The target is holo-[acyl-carrier-protein] synthase.

Target sequence: MNVYGIGTDMVQISRIRDLFEKYGERFTQRILSASEQIAFKQHNEAIAYLAKRFAGKEAVAKALGTGIGSHLAFTQISITNQANGKPVVSLLGEAKQYFHSMEVGEIMISLSDEKEYALAFVVALKQ

Starting minibinder sequence: SERERRRHARKKARELLKLMKAAGLSREQRREGLRRFYESFAAASDSDDPELDAEVTKLSVMSFFGILR

Co-folded model of the target and the binder:
């Protein structure tokens, strides 16, 4: 089992709060997949949720080697939770096919937040 | 409008350039950062909020180079 890439990201929660206060739903629609938007609206810690998703998606993009751009949009990365709380990464739409063709396999993620920061660590495996 | 969209892009690209310089990125890294900025910003052309797109794109390029503030 070989590693395709790794990525980390850390974002100030206050910066995410400021963006959400300024742009509201335009910001969440720009960042979140459809399923994440549903979860966001039900989440008790909404800003922390957004910050972890932002950091998580940046970390995914770094692990894949491209960053967010023409092959990978924020909304094409979906980070959901299993019943036990474990986060799971899925690629959607054309990004799924593109990175599958690049021999990317499972994408593993760990998320954490503490007062001022959200942190993500991603390991992408080869097929 | 296309003129307004370009205006927001230039404003955020200038801010990004300042941040990259302050972070000690080389001239070549700064050129790559600006290239990534405009490529990513163009990819968001379906959006009707160019100010938001430019702001998010700036943050993404900062993240790519590990720039924290």
């Amino acid at each position: 089992m070989n590693v395709y890439g790794i990525g980390t990201d850390m974002v100030q929660i206050s910066r995410i709060r400021d963006l959400f206060e300024k742009y509201g739903e335009r910001f969440t629609q720009r960042i979140l997949s459809a399923s994440e938007q549903i979860a966001f609206k039900q989440h008790n810690e909404a800003i922390a949720y957004l910050a972890k998703r932002f950091a998580g998606k940046e970390a995914v993009a770094k692990a894949l080697g491209t960053g967010i751009g023409s092959h990978l949009a924020f909304t094409q990365i979906s980070i959901t939770n299993q019943a036990n709380g474990k986060p799971v990464v899925s690629l959607l739409g054309e990004a799924k096919q593109y990175f599958h063709s690049m021999e990317v396999g499972e994408i593993m993620i760990s998320l954490s937040d503490e007062k001022e920061y959200a942190l993500a660590f991603v390991v992408a495996l080869k097929q | 409008s296309e003129r307004e969209r370009r205006r927001h892009a230039r404003k955020k690209a200038r801010e990004l350039l300042k941040l990259m310089k302050a972070a000690g990125l080389s001239r070549e890294q700064r050129r790559e950062g600006l290239r990534r900025f405009y490529e990513s910003f163009a990819a968001a052309s379906d959006s009707d909020d160019p100010e938001l797109d430019a702001e998010v794109t700036k943050l993404s390029v900062m993240s790519f180079f590990g720039i924290l503030r």

All structures, and the effect of each sequence change, are computed predictions rather than measurements.

## Mutant 1: D49→Q

The swap D49→Q, in the binder loop before helix 3, brings essentially no change in predicted binding. Aspartate forms a salt bridge with target R26, whereas neutral glutamine only rests against it. New contacts from binder E55 to target L19, K22 and Y23 may offset the loss. The starting design is kept.

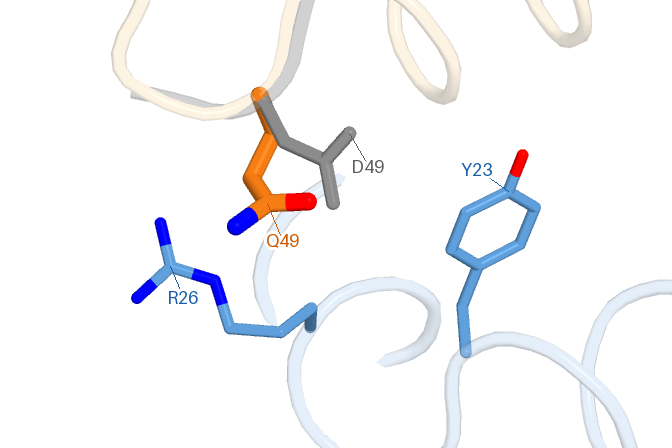
D49→Q near target Y23 and R26, with the old side chain gray, the new one orange and target residues blue. Each close-up shows one of several predicted models, with close polar atoms joined by dashes; only those that persist from model to model count as bonds in the text.

## Mutant 2: S60→K/M62→W

If S60→K/M62→W goes ahead in helix 3, the starting design is predicted to remain much the better binder. Binder S60 hydrogen-bonds to target E58, and M62 only grazes target R15. Lysine might seem a natural partner for glutamate, but the mutant cannot be placed reliably on the target. Crowding by either larger side chain is one possible cause.

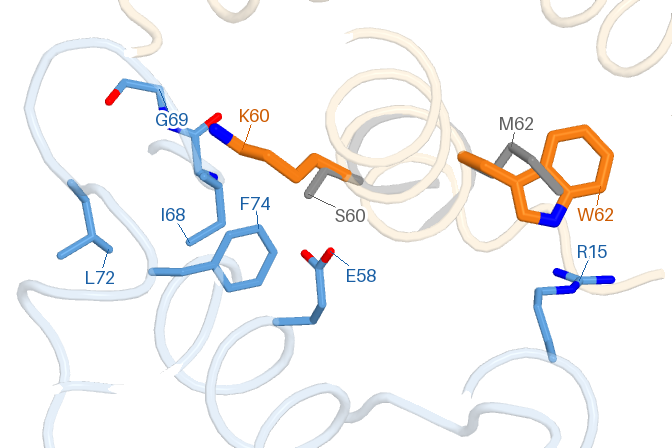
S60→K/M62→W laid onto the earlier design's pose, near target R15, E58, I68 and F74.

## Mutant 3: R36→Y/S40→F

If R36→Y/S40→F is made in helix 2, binding is expected to be compromised. Binder R36 and S40 hydrogen-bond to the backbone of a target loop, at T66 and I68 respectively. The tyrosine finds no lasting partner, and the phenylalanine lies against I68. Added packing apparently fails to repay the lost hydrogen bonds, and the pair is dropped.

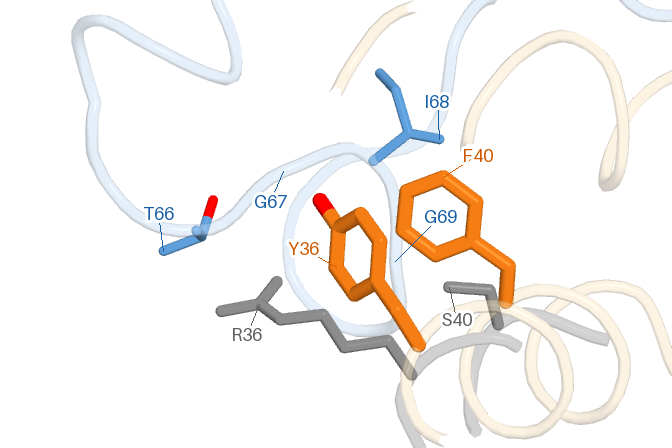
R36→Y/S40→F beside target T66, G67, I68 and G69.

## Mutant 4: L52→F

Under L52→F, in helix 3, modelled binding is worse. The leucine nestles among target Y23, R26 and F27. Phenylalanine keeps these neighbors and reaches target R30, but binder V56 loses target F74 and binder E51 loses target Y23. The larger ring probably disturbs the fit around it, and leucine stays.

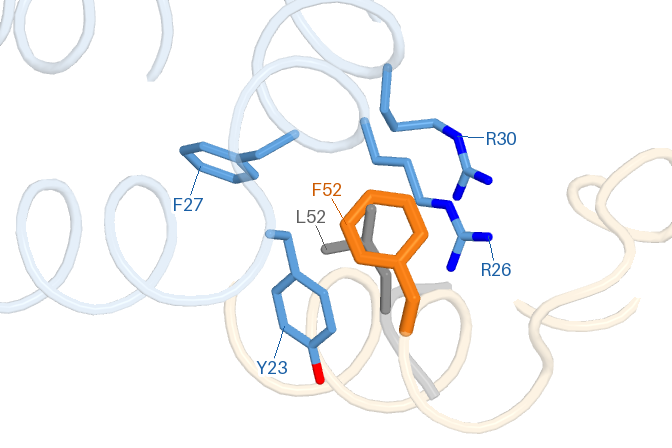
L52→F among target Y23, R26, F27 and R30.

## Mutant 5: A43→T

The binder with A43→T, in helix 2, is predicted to bind more avidly than the best design so far. Alanine hardly reaches target S70, while the larger, branched threonine packs against it, plausibly filling a small gap beside the target loop. Binder D49 also gains packing with target R26, although E51 parts from target Y23. T43 is carried forward.

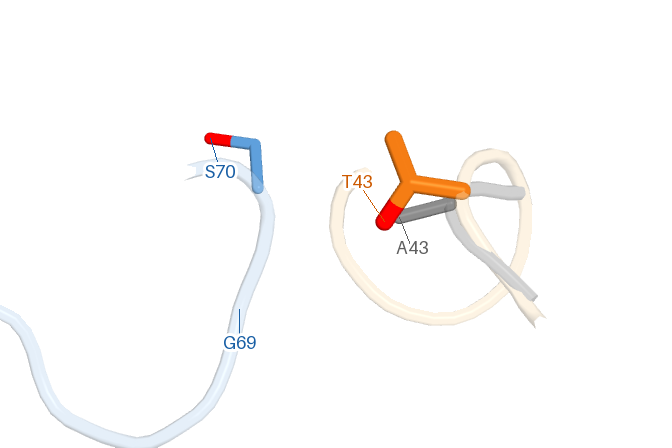
A43→T beside target G69 and S70.

## Mutant 6: S45→G/S60→H

The model says S45→G/S60→H leaves the interface about as strong as before. Binder loop residue S45 only brushes target R30, and glycine makes no stable contact. In helix 3, histidine keeps the hydrogen bond to target E58, adds one to the I68 backbone and packs against E58, G67 and I68. Helix 2 gains contacts too, but binder L59 loses target F54 and F64 loses target T66. These losses, or glycine's flexibility, may cancel the gains. The pair is not kept.

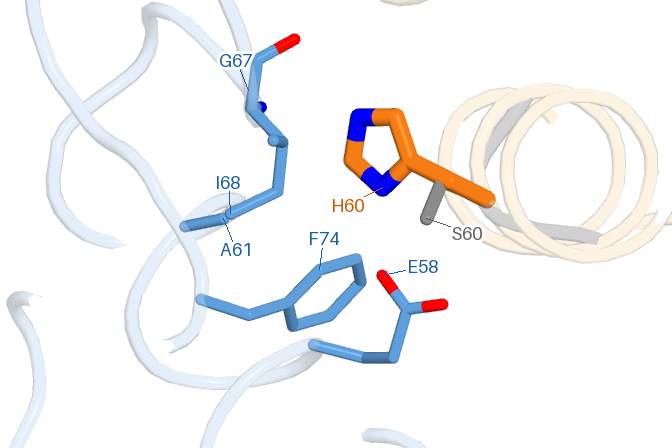
S60→H among target E58, A61, G67, I68 and F74.

## Mutant 7: D53→Y/F64→N

The helix 3 pair D53→Y/F64→N gives a far worse predicted binder. Beforehand, D53 forms a salt bridge with target R30, and F64 covers target T66 and G67. The mutant has no dependable bound arrangement from which to read new contacts. Losing the charge, the aromatic surface or both could be responsible.

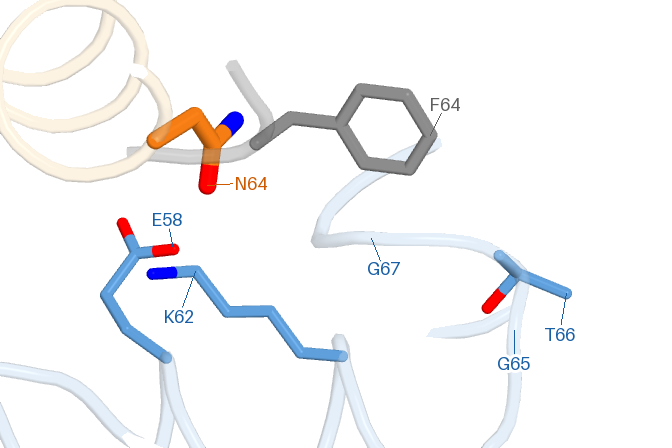
F64→N near target K62, G65, T66 and G67.

## Mutant 8: S60→H/F64→W

If S60→H/F64→W goes ahead in helix 3, the best design so far is predicted to be outperformed. Histidine again links target E58 to the I68 backbone. Tryptophan keeps phenylalanine's contacts with target T66 and G67 and extends to K62 and G65. Glycines leave the backbone exposed, which probably suits a broad, flat ring.

Binder S40 also gains a hydrogen bond to the target I68 backbone and T43 meets target G69, while L59 loses target F54. Comparison with mutant 6 suggests that tryptophan contributes, but neither swap is tested alone. Both are carried forward.

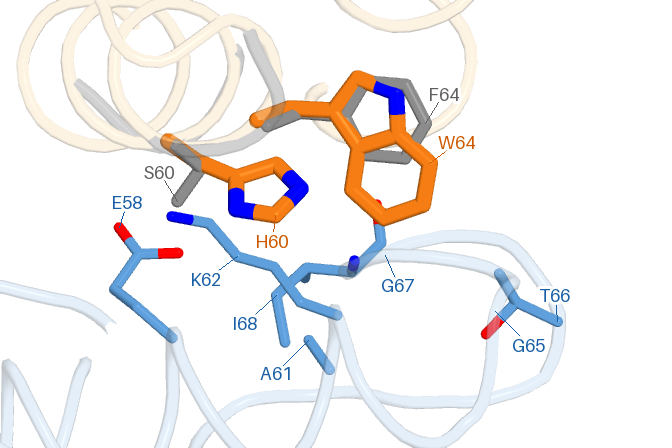
S60→H/F64→W against target E58, K62 and G65 through I68.

## Mutant 9: S40→P

If S40→P is made in helix 2, binding is expected to suffer severely. Serine's hydrogen bond to the target I68 backbone gives way to proline packing against target G69, and binder T43 loses its own contact with that glycine. Proline has neither a hydroxyl nor a backbone NH, so it may distort the helix as well as remove the bond.

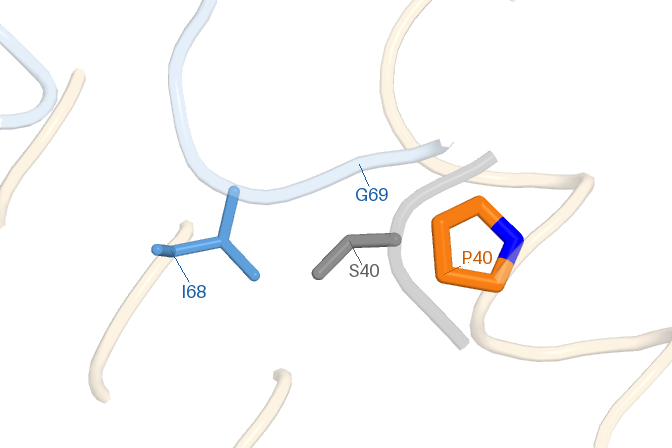
S40→P beside target I68 and G69.

## Mutant 10: D53→F/L59→A

Under D53→F/L59→A, both in helix 3, computed binding is far worse. Phenylalanine lies against target R30 but cannot reproduce aspartate's salt bridge. Leucine rests on target R15, whereas the short alanine only skims R15, F54 and E58. A charge pair and nonpolar packing disappear together, so their costs cannot be separated.

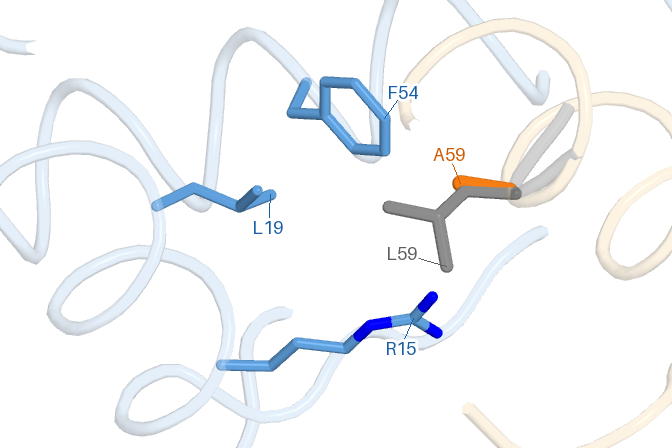
L59→A near target R15, L19 and F54.

## Mutant 11: E51→K/L59→F

The binder with E51→K/L59→F, in helix 3, is predicted to bind about as avidly as the best design so far. Lysine replaces a salt bridge to target K22 with a like charge close by, although binder E55 now pairs with K22. Phenylalanine extends position 59's packing from target R15 to V11 and F54. Gains and losses may balance, and neither swap is kept.

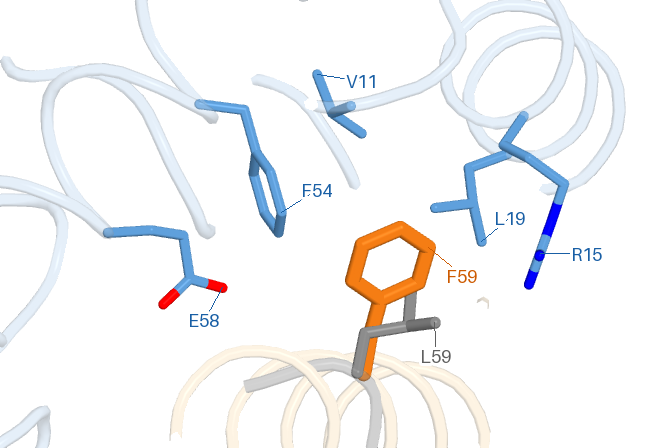
L59→F among target V11, R15, L19 and F54.

## Mutant 12: R69→F

The model says R69→F, at the binder's C terminus, leaves interface strength roughly intact. Arginine forms a salt bridge with target D9 and a hydrogen bond to the M10 backbone. Phenylalanine loses both, but still packs against target R15 and hydrogen-bonds to it through its own backbone. The terminal side chain's charge thus seems dispensable, though with nothing gained, R69 stays.

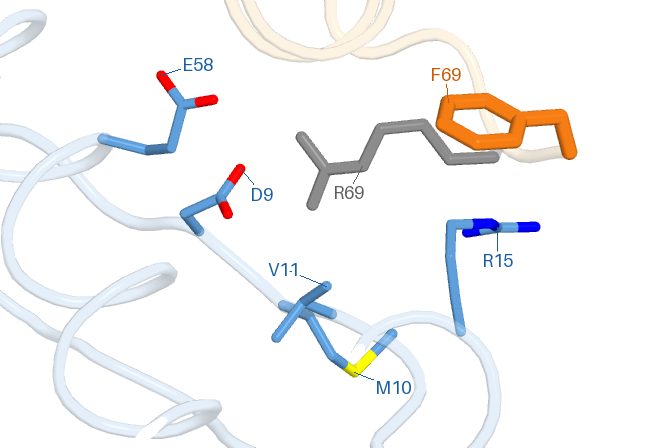
R69→F near target D9, M10 and R15.

## Mutant 13: L52→Y

The helix 3 swap L52→Y yields a much poorer predicted binder. Like phenylalanine, tyrosine adds target R30 to leucine's contacts with Y23, R26 and F27. This time binder V56, one turn along, loses both target F27 and F74. The two aromatic mutants suggest that extra bulk here pries a useful neighbor off the target.

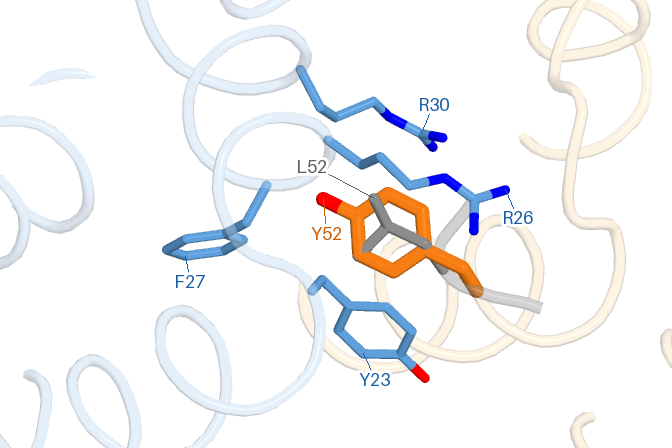
L52→Y among target Y23, R26, F27 and R30.

## Mutant 14: E51→A/L59→W

If E51→A/L59→W goes ahead in helix 3, the best design so far is expected to be roughly matched. Alanine gives up the salt bridge to target K22 and scarcely meets Y23. Tryptophan spreads beyond target R15 to V11, I16, L19 and F54. The wider packing may merely repay the lost charge pair, or neither may matter much. The pair is set aside.

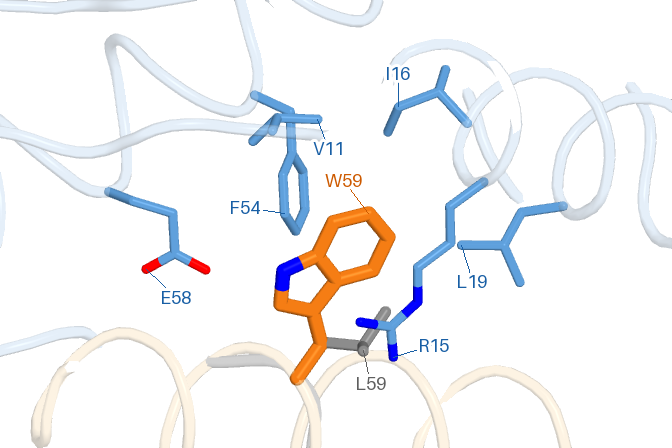
L59→W among target V11, R15, I16, L19 and F54.

## Mutant 15: D53→L/R69→G

If D53→L/R69→G is made, predicted binding is badly compromised. In helix 3, leucine retains only a glancing contact with target R30 in place of the salt bridge. At the terminus, glycine keeps the backbone hydrogen bond to target R15 but loses arginine's side-chain contacts with D9, M10 and R15. Binder D48 pairs with R30 without rescuing the design. Mutant 12 casts suspicion on position 53, but it preserves the R15 packing that glycine lacks, so both swaps may contribute.

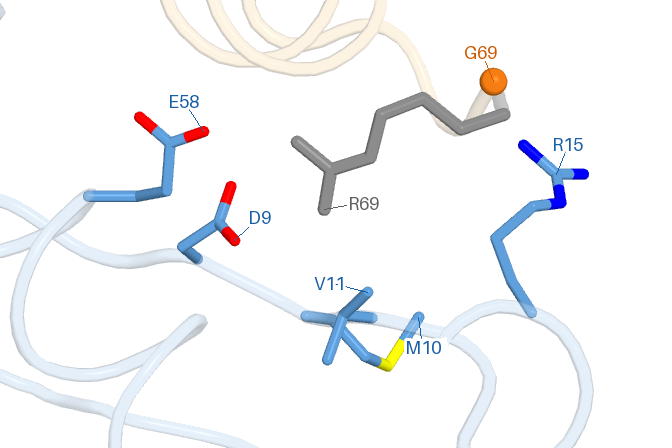
R69→G near target D9, M10 and R15.

## Mutant 16: S40→A/A44→F

Under S40→A/A44→F, modelled binding is better. In helix 2, alanine trades serine's hydrogen bond to the target I68 backbone for packing against that residue. In the following loop, A44 hardly reaches target R30, whereas phenylalanine lies against both R30 and F74. Target R30 also gains a salt bridge from binder D48 and packing from L52. The ring plausibly fills unused space while alanine suits the helix, but the credit belongs to the pair. Both are carried forward.

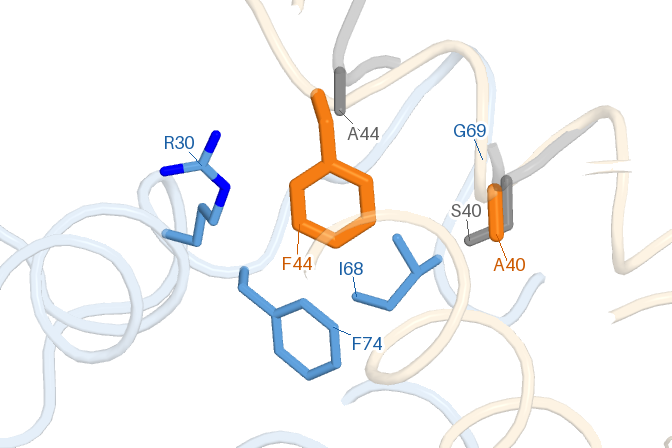
S40→A/A44→F beside target R30, I68, G69 and F74.

## Mutant 17: E51→I/D53→P

The binder with E51→I/D53→P, early in helix 3, is predicted to bind less avidly than the best design so far. Salt bridges to target K22 and R30 give way to faint contacts with Y23 and R30 respectively. New contacts between binder E55 and target Y23 apparently do not compensate, and proline may also strain the helix. The pair is dropped.

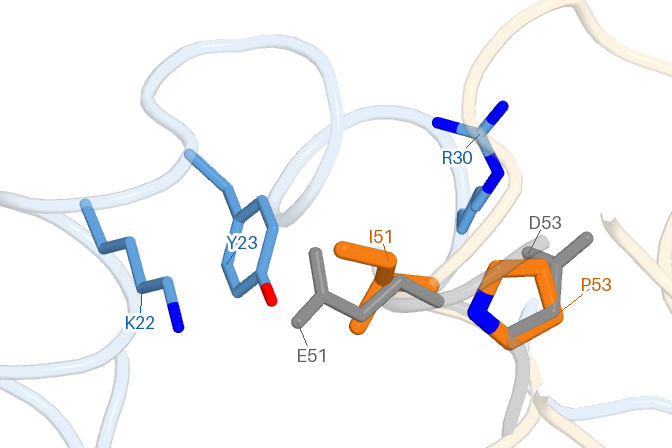
E51→I/D53→P near target K22, Y23 and R30.

## What the target wants from a binder

The best design overall is mutant 16, which carries S40→A/A43→T/A44→F/S60→H/F64→W. It is predicted to bind far better than the starting design, with a confidently modelled interface.

Final sequence: SERERRRHARKKARELLKLMKAAGLSREQRREGLRRFYEAFATFSDSDDPELDAEVTKLHVMSWFGILR

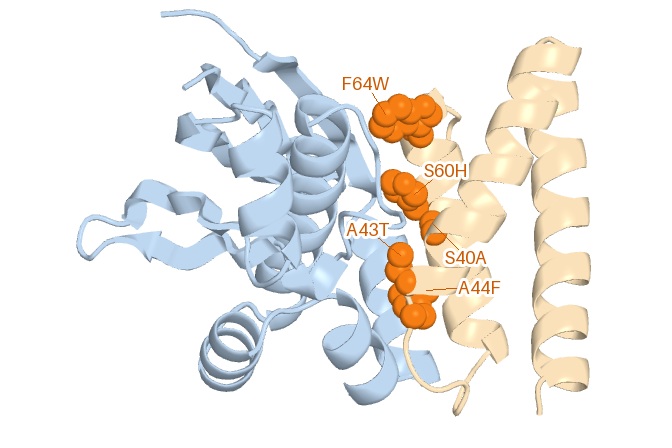
The final complex, with the target pale blue, the binder pale orange and side chains that differ from the start as orange spheres.

Along the target's glycine-rich loop, G65 to S70, the predictions favor binder H60 and W64 together, one ring for hydrogen bonding and one for broad packing. Helix 2 meets the same loop with R36 as a hydrogen-bond donor, a small residue at 40 and threonine at 43. Nearby, binder S63, never varied, hydrogen-bonds to target D9 and K62.

Around target F27, R30 and F74, the predictions favor leucine at binder position 52, an undisturbed V56, and phenylalanine at 44 in company with A40. They also favor aspartate at 53 opposite target R30: every mutant lacking it fares worse, though each carries a second swap.

Binder positions 49, 51 and 69 appear more tolerant, and 59 accepts large aromatics, alongside swaps at 51, without net gain. The predictions disfavor aromatics at 52 and proline at 40, as well as the pairs S60→K/M62→W and R36→Y/S40→F. Shrinking positions 59, 64 or 69 is suspect but never tested apart from the loss of D53.